Substitutions in a minibinder against bacterial tRNA-specific adenosine deaminase

The target was a bacterial tRNA-specific adenosine deaminase.

Target sequence: MNDQDYMRCALELAQQAREAGEVPVGAIVVKDGEIIGRGFNQPIRGSDPTAHAEIMALRDAARFLGNYRLPGCTLVVTLEPCVMCTGAIFHARVERVVFGARDPKTGVGGSVINLYAETRLNHHANQITGGVLEDECSALISDFFRARRKANS

Starting minibinder sequence: GPVDFENDEELLELFQAFQNAADALFDRYFEEGEDDPELMDALIAAFMEDYDRFMEYIWEKKNS

The predicted pose of the binder on its target:
């Protein structure tokens, strides 16, 4: 499977967030060509401001490996990570991050800042790729907000 | 454009404080058996305070 194939798997998880009434973001963790962690955005339903797709996927992968360090892992997420999720990514020692849509308000993979390019932060995520299935990832989020505006009008 | 991290010691200090709080919280998330909701609420609150401080600084830099 390539990055686009993995992103389609993350998009399926984003649909689960949408069906739950959450902003549609999905994430997977991949190691050695295998999906070992899955998560979707659920902070409202979980009453947990940290329940972003990335953190849920990282926790799932950590349970799978029996280890909070995730060496050799790639995180694939439909939306550019925020600083909260970047803290979890750095903590877990993830080596590669792949994202779909940019987040101009809170994204720290190149939108408001690029924390992954900063070598003084002592992290292992030296490979970051954005824009994978970007239009599909963006459309899912914009369609969600458009539908919410219509429901409230 | 993106905020330039280069030569901004305050931004580096704010991120280091944030990452320290993140490490404390995520040690609990990734280890089995954390079931003390008052401790978790306190760790989340401290983490979110450092998150907010970092993001407020970022937004001030973008709007200055």
């Amino acid at each position: 499977m390539n990055d686009q194939d993995y992103m389609r798997c993350a998009l399926e998880l984003a649909q689960q967030a949408r069906e739950a009434g959450e902003v549609p973001v999905g994430a997977i963790v991949v190691k050695d060509g295998e999906i070992i962690g899955r998560g979707f955005n659920q902070p409202i339903r979980g009453s947990d401001p940290t329940a972003h797709a990335e953190i849920m996927a990282l926790r799932d992968a950590a349970r799978f490996l029996g280890n909070y360090r995730l060496p050799g892992c790639t995180l694939v997420v439909t939306l550019e990570p925020c600083v909260m999720c970047t803290g979890a990514i750095f903590h877990a020692r993830v080596e590669r991050v792949v994202f779909g849509a940019r987040d101009p308000k809170t994204g720290v993979g190149g939108s408001v800042i690029n924390l992954y390019a900063e070598t003084r932060l002592n992290h292992h995520a030296n490979q970051i790729t954005g824009g994978v299935l970007e239009d599909e990832c963006s459309a899912l989020i914009s369609d969600f907000f458009r539908a919410r505006r219509k429901a409230n009008s | 454009g993106p905020v330039d991290f280069e030569n901004d010691e305050e931004l580096l200090e704010l991120f280091q404080a944030f990452q320290n709080a993140a490490d404390a919280l995520f040690d609990r998330y990734f280890e089995e058996g954390e079931d003390d909701p008052e401790l978790m609420d306190a760790l989340i609150a401290a983490f979110m305070e450092d998150y907010d401080r970092f993001m407020e600084y970022i937004w001030e830099k973008k709007n200055s």

Nothing here rests on measurement, as all structures and effects on binding were predicted.

Step 1 made D41K in the binder's second helix, where D41 had no stable contact with the target. Predicted binding was much weaker than that of the starting design, which remained the working design. K41 also lacked a stable contact, so the interface did not explain the cost of this charge reversal.

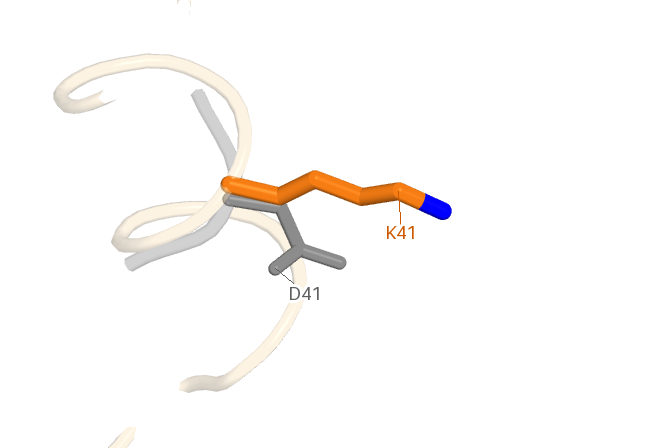
D41K, with no target residue near enough to draw; close-ups show old side chains in gray, new ones in orange and target residues in blue. The close-ups each come from a single predicted structure, whose polar contacts are dashed; the text goes by what most predictions agree on, which may be fewer bonds.

Step 2 made W59R in the second helix, where W59 only grazed target K105. Computationally, the variant bound comparably to the working design, and it was not adopted. R59 just brushed target T106, suggesting that neither side chain contributed much.

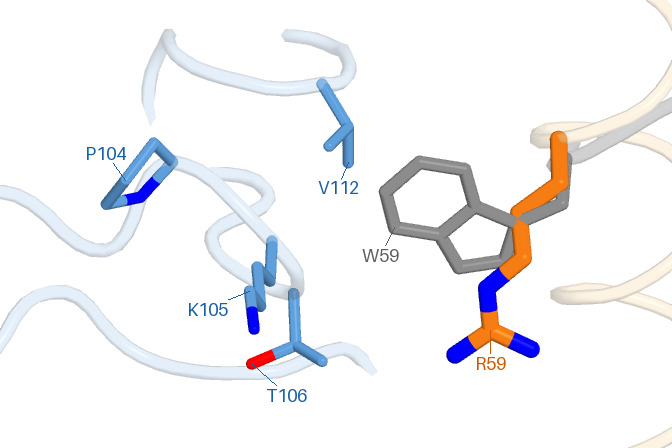
W59R with target P104, K105, T106 and V112.

Step 3 made A22E/F30I in the first helix. A22 lay at the edge of contact with target G87, while F30 rested against target L58, R59, Y68 and H91. Modelled binding was far worse, and the pair was dropped. No reliable binding geometry emerged. Crowding a charge against G87 or shortening the side chain at binder position 30 could each have been responsible.

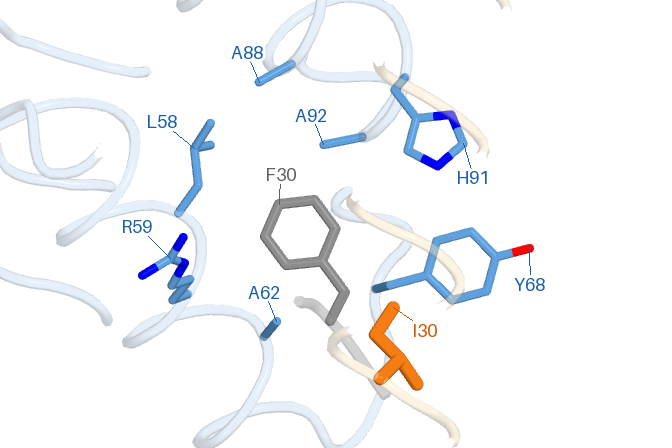
F30I with target L58, R59, Y68, H91 and neighbors.

Step 4 made L25F/K62R. In the first helix, L25 scarcely reached target T50; in the second, K62 lay against target V112. Predicted binding improved, and this became the working design. F25 packed against T50, while R62 kept the V112 contact and hydrogen-bonded to the backbone of target P104. Binder Q19 switched its hydrogen bond from the backbone of target G87 to that of N122, and binder Y29 left T50. The broader ring and the guanidinium group were both plausible contributors, but their effects were not separated.

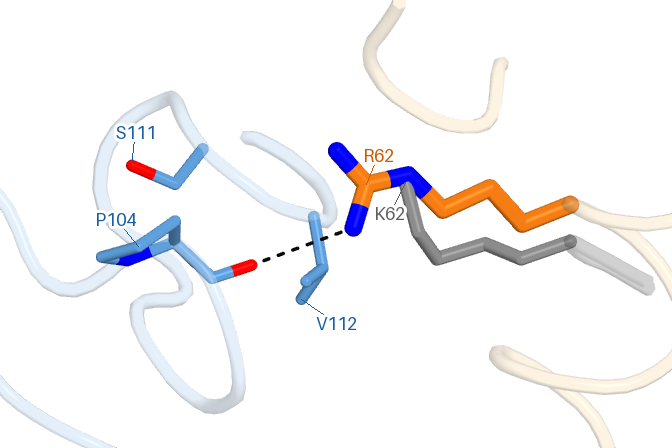
K62R with target P104, S111 and V112.

Step 5 made F30M, replacing a ring that then touched target I55, L58, R59 and H91. The mutant was expected to bind about as well as the working design and was not retained. M30 kept only L58 and R59, and binder Y29 gained a backbone hydrogen bond with target R59. A long, flexible, nonpolar side chain apparently covered enough of this patch.

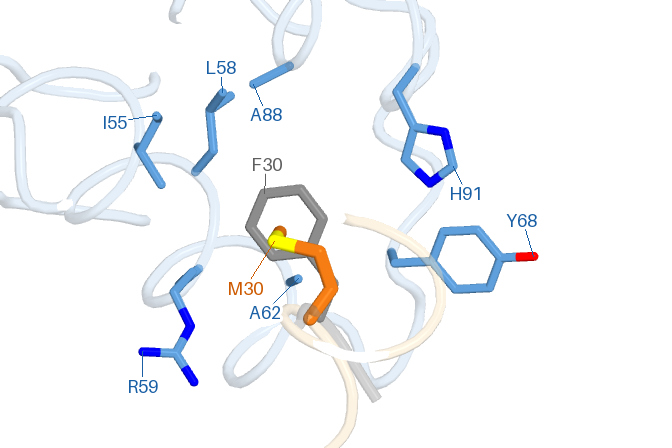
F30M with target I55, L58, R59, H91 and neighbors.

Step 6 made D23E/F30P in the first helix. D23 lay against and hydrogen-bonded to target H91, and F30 touched target I55, L58, R59 and H91. Predicted binding was much weaker, and the working design stood. E23 still touched H91 but without the hydrogen bond, P30 held no lasting contact, and binder F18 and F26 both left target G87. Proline may have distorted the helix, although the loss could not be assigned to either substitution.

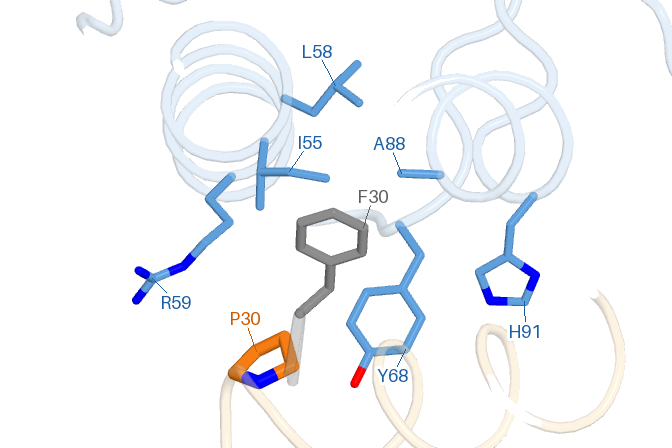
F30P with target I55, L58, R59, H91 and neighbors.

Step 7 made I58V in the second helix, where I58 contacted target V112 and I113. In the calculations, the variant bound more favorably, and it became the working design. V58 touched only V112, and binder Y29 gained a backbone hydrogen bond with target R59. The smaller side chain may have let the binder settle more comfortably against this target loop.

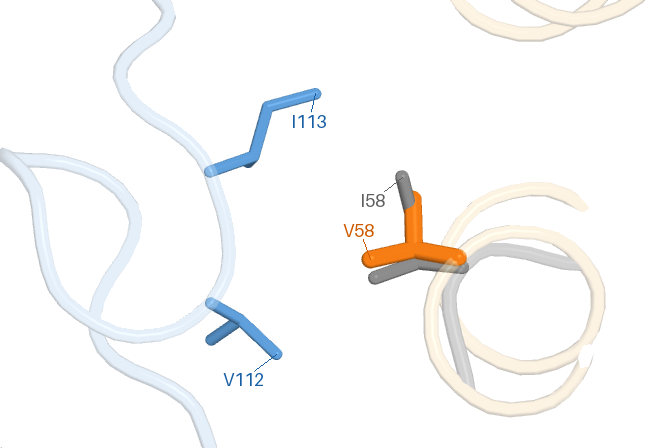
I58V with target V112 and I113.

Step 8 revisited F30M in this new background, where F30 touched target L58, R59 and H91. Modelled binding was on par with that of the working design, so F30 stayed. M30 again held L58 and R59, while binder Y29 added a hydrogen bond to target D48 and a contact with target M56. Direct contact between binder position 30 and target H91 thus appeared dispensable.

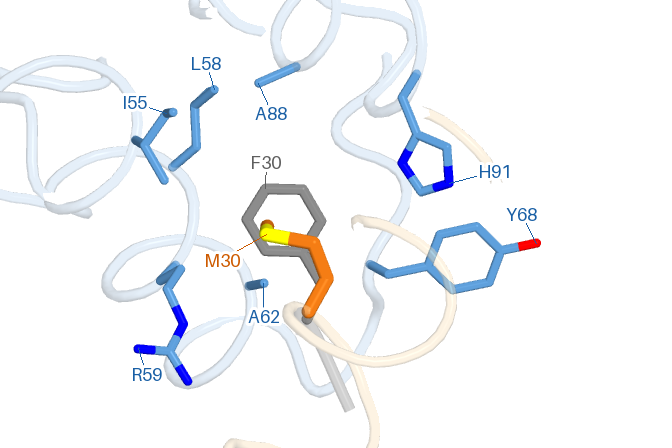
F30M with target L58, R59, H91 and neighbors.

Step 9 made R62Y, replacing the arginine bonded to the backbone of target P104. Predicted binding deteriorated, and R62 was kept. Y62 found no stable partner, and binder V3 lost its backbone hydrogen bond with target V112. The rigid ring probably could not reproduce the reach and hydrogen bonding of arginine.

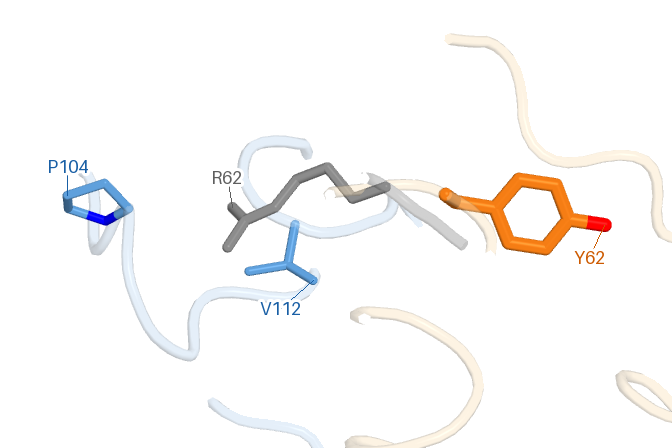
R62Y with target P104 and V112.

Step 10 made V58L, where V58 sat against target V112. The mutant was expected to bind less tightly than the working design and was discarded. L58 reached both V112 and I113 of the target, as isoleucine had. Since both larger residues fared worse than valine, the extra contact may have reflected crowding.

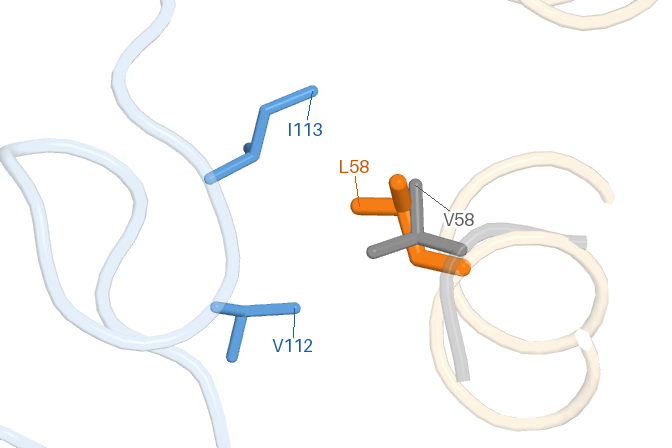
V58L with target V112 and I113.

Step 11 made F18I/D23E in the first helix. F18 covered target V83, M84 and G87, and D23 lay against and hydrogen-bonded to target H91. Predicted binding was far weaker, and neither substitution was kept. The complex could not be modelled with confidence. Isoleucine may have covered the nonpolar helix surface poorly, but D23E, also present in step 6, was an equally possible cause.

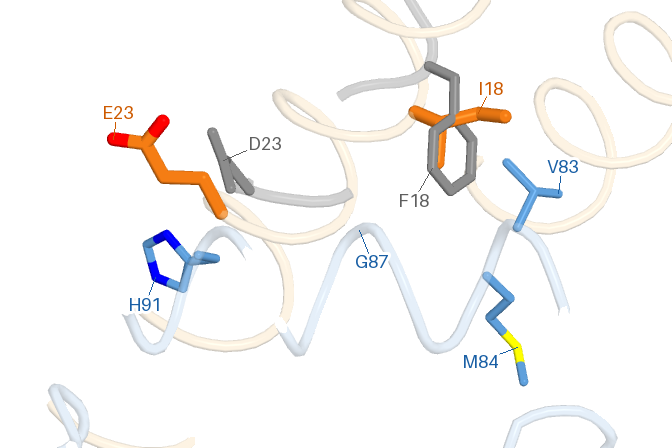
F18I/D23E with target V83, M84, G87 and H91.

Step 12 made E9D/F26D in the first helix. E9 formed a salt bridge with target R120, and F26 nestled among target I55, G87, A88 and H91. Computationally, the variant bound much less favorably, and it was set aside. The binder shifted, with D9 hardly reaching R120 and binder F18 leaving target V83 and M84. D26 still touched H91 and formed a hydrogen bond with target Y68 and a salt bridge with target R69. These polar links apparently could not offset the combined loss of nonpolar packing and the original salt bridge.

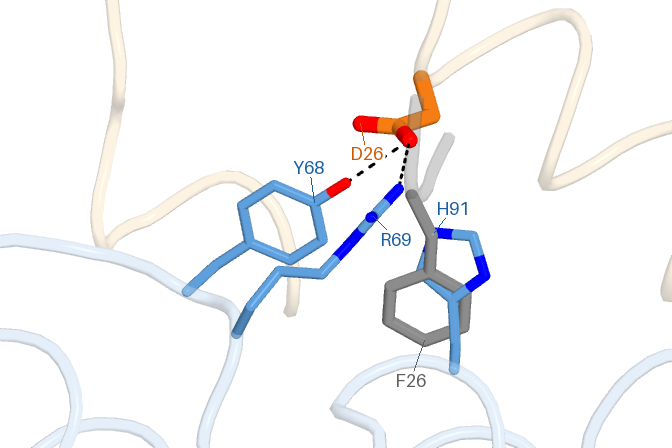
F26D with target Y68, R69 and H91, the old binder superimposed on the new pose.

Step 13 made F30Q, with F30 still against target L58, R59 and H91. Modelled binding was far worse than that of the working design, which was retained. Q30 touched only target Y68, and binder F26 and Y29 lost contact with target G87 and I55, respectively. Because the similarly sized methionine was tolerated, the polar amide was the likely problem.

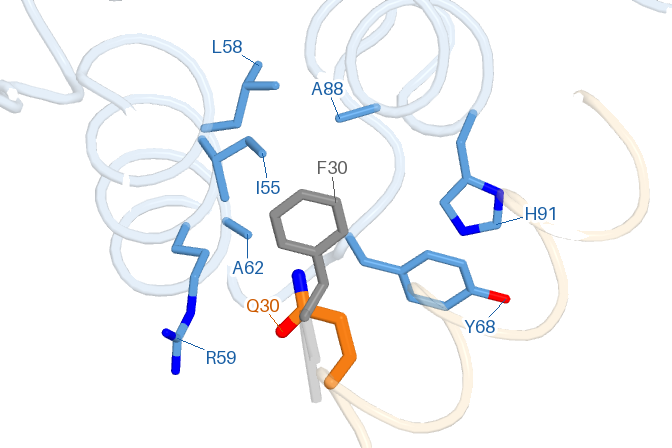
F30Q with target L58, R59, Y68, H91 and neighbors.

Step 14 made F30N/E32K. F30 had the same contacts, and E32, in the loop between the binder's helices, formed a salt bridge with target R63. Predicted binding deteriorated sharply, and the pair was dropped. N30 touched only target Y68, K32 had no lasting partner, and binder D23 lost its hydrogen bond to target H91. The pattern resembled F30Q, although placing a positive charge near R63 may also have contributed.

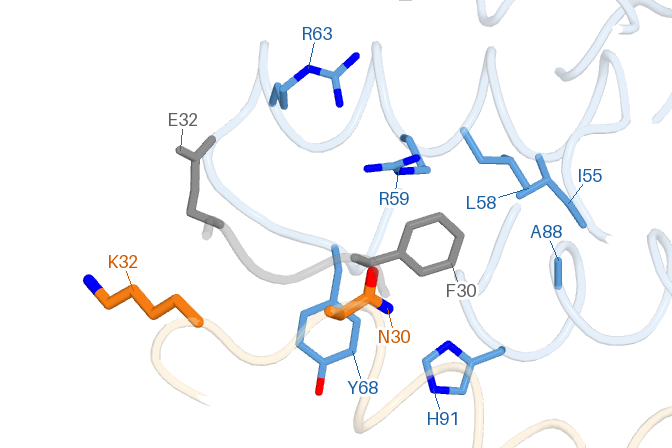
F30N/E32K with target L58, R59, R63, Y68, H91 and neighbors.

Step 15 made Y29F in the first helix. Y29 lay against target I55 and R59 and had a backbone hydrogen bond with the latter. The mutant was expected to bind much as the working design did and was not adopted. F29 preserved these interactions and added target M56, suggesting that the hydroxyl group mattered little.

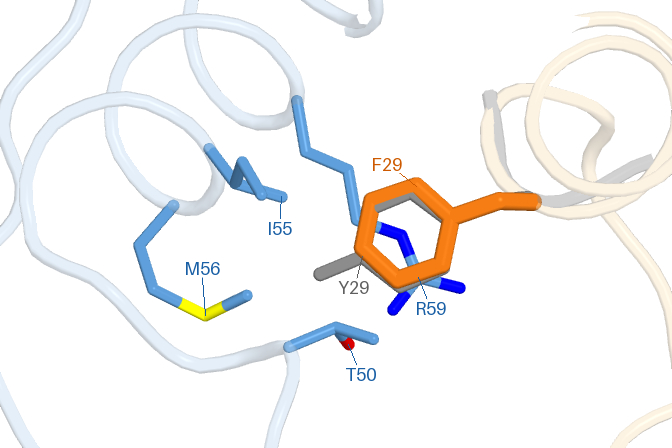
Y29F with target T50, I55, M56 and R59.

Step 16 made L12Q/F30R in the first helix. L12 lightly touched target R120 and L121, and F30 contacted target L58, R59 and H91. Predicted binding was much weaker, and the working design was unchanged. No dependable arrangement of the complex was found. A positive charge beside target R59 would plausibly be unfavorable, but the effect of L12Q was not isolated.

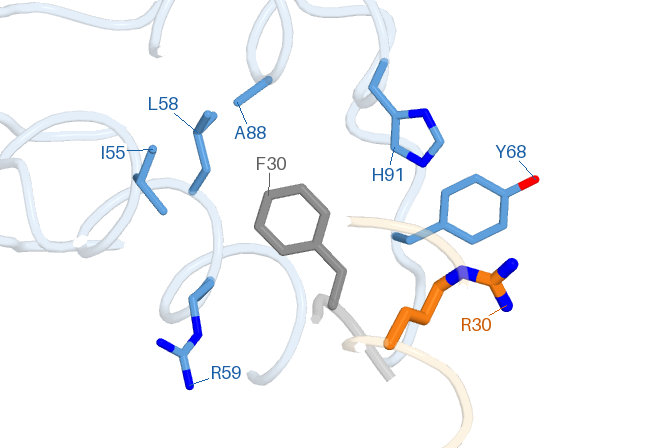
F30R with target L58, R59, H91 and neighbors.

Step 17 made F5M in the binder's N-terminal loop, where F5 touched target I113, L115, E118 and L121. In the calculations, the variant bound more favorably, and it became the working design. M5 packed only against E118 and had a backbone hydrogen bond with target R120, as F5 had in the starting design. A flexible side chain may have eased the loop's fit, but the contacts did not clearly explain the gain.

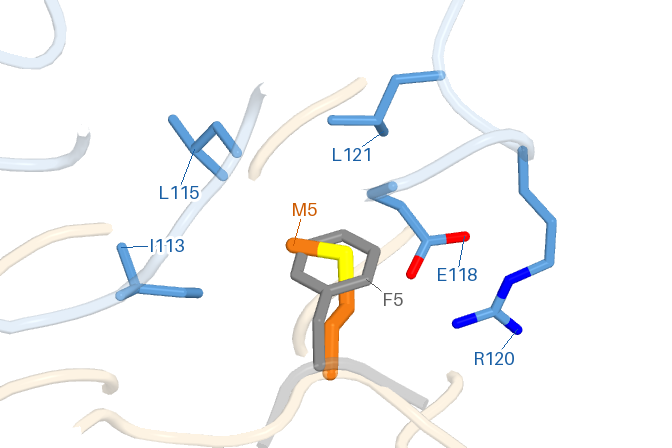
F5M with target I113, L115, E118, R120 and L121.

The best design overall carried F5M/L25F/I58V/K62R. It had a confidently modelled interface and was predicted to bind far better than the starting design.

Final sequence: GPVDMENDEELLELFQAFQNAADAFFDRYFEEGEDDPELMDALIAAFMEDYDRFMEYVWEKRNS

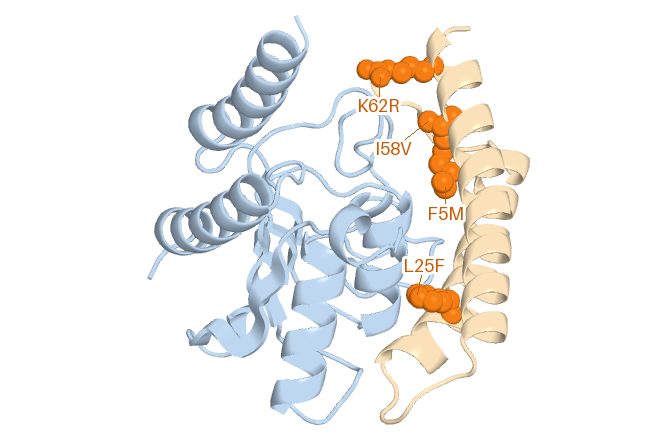
The final complex, with the target in pale blue, the binder in pale orange and side chains that differ from the start as orange spheres.

The predictions favored a broad nonpolar face against the target's helices. Binder F15, F18, F47, Y51, F54 and M55 covered the region around target V83 and M84, while F26, Y29 and F30 covered that around target I55, L58, R59 and H91. Of these, only positions 29 and 30 were varied alone: position 29 accepted tyrosine or phenylalanine, and position 30 accepted phenylalanine or methionine but suffered greatly with glutamine.

Along the target's loops, the models favored valine over larger side chains at binder position 58, methionine over phenylalanine at 5, and arginine at 62, introduced together with phenylalanine at 25. Polar contacts of the binder included E9 with target R120, Q19 with the backbone of target N122, and D23 and D27 with target H91.

The predictions argued against polar residues or proline at binder position 30, tyrosine at 62 and lysine at 41. Shrinking F18 or F26 and lengthening D23 also looked risky, although these were tested only in combinations. Additional contacts did not by themselves mean better predicted binding.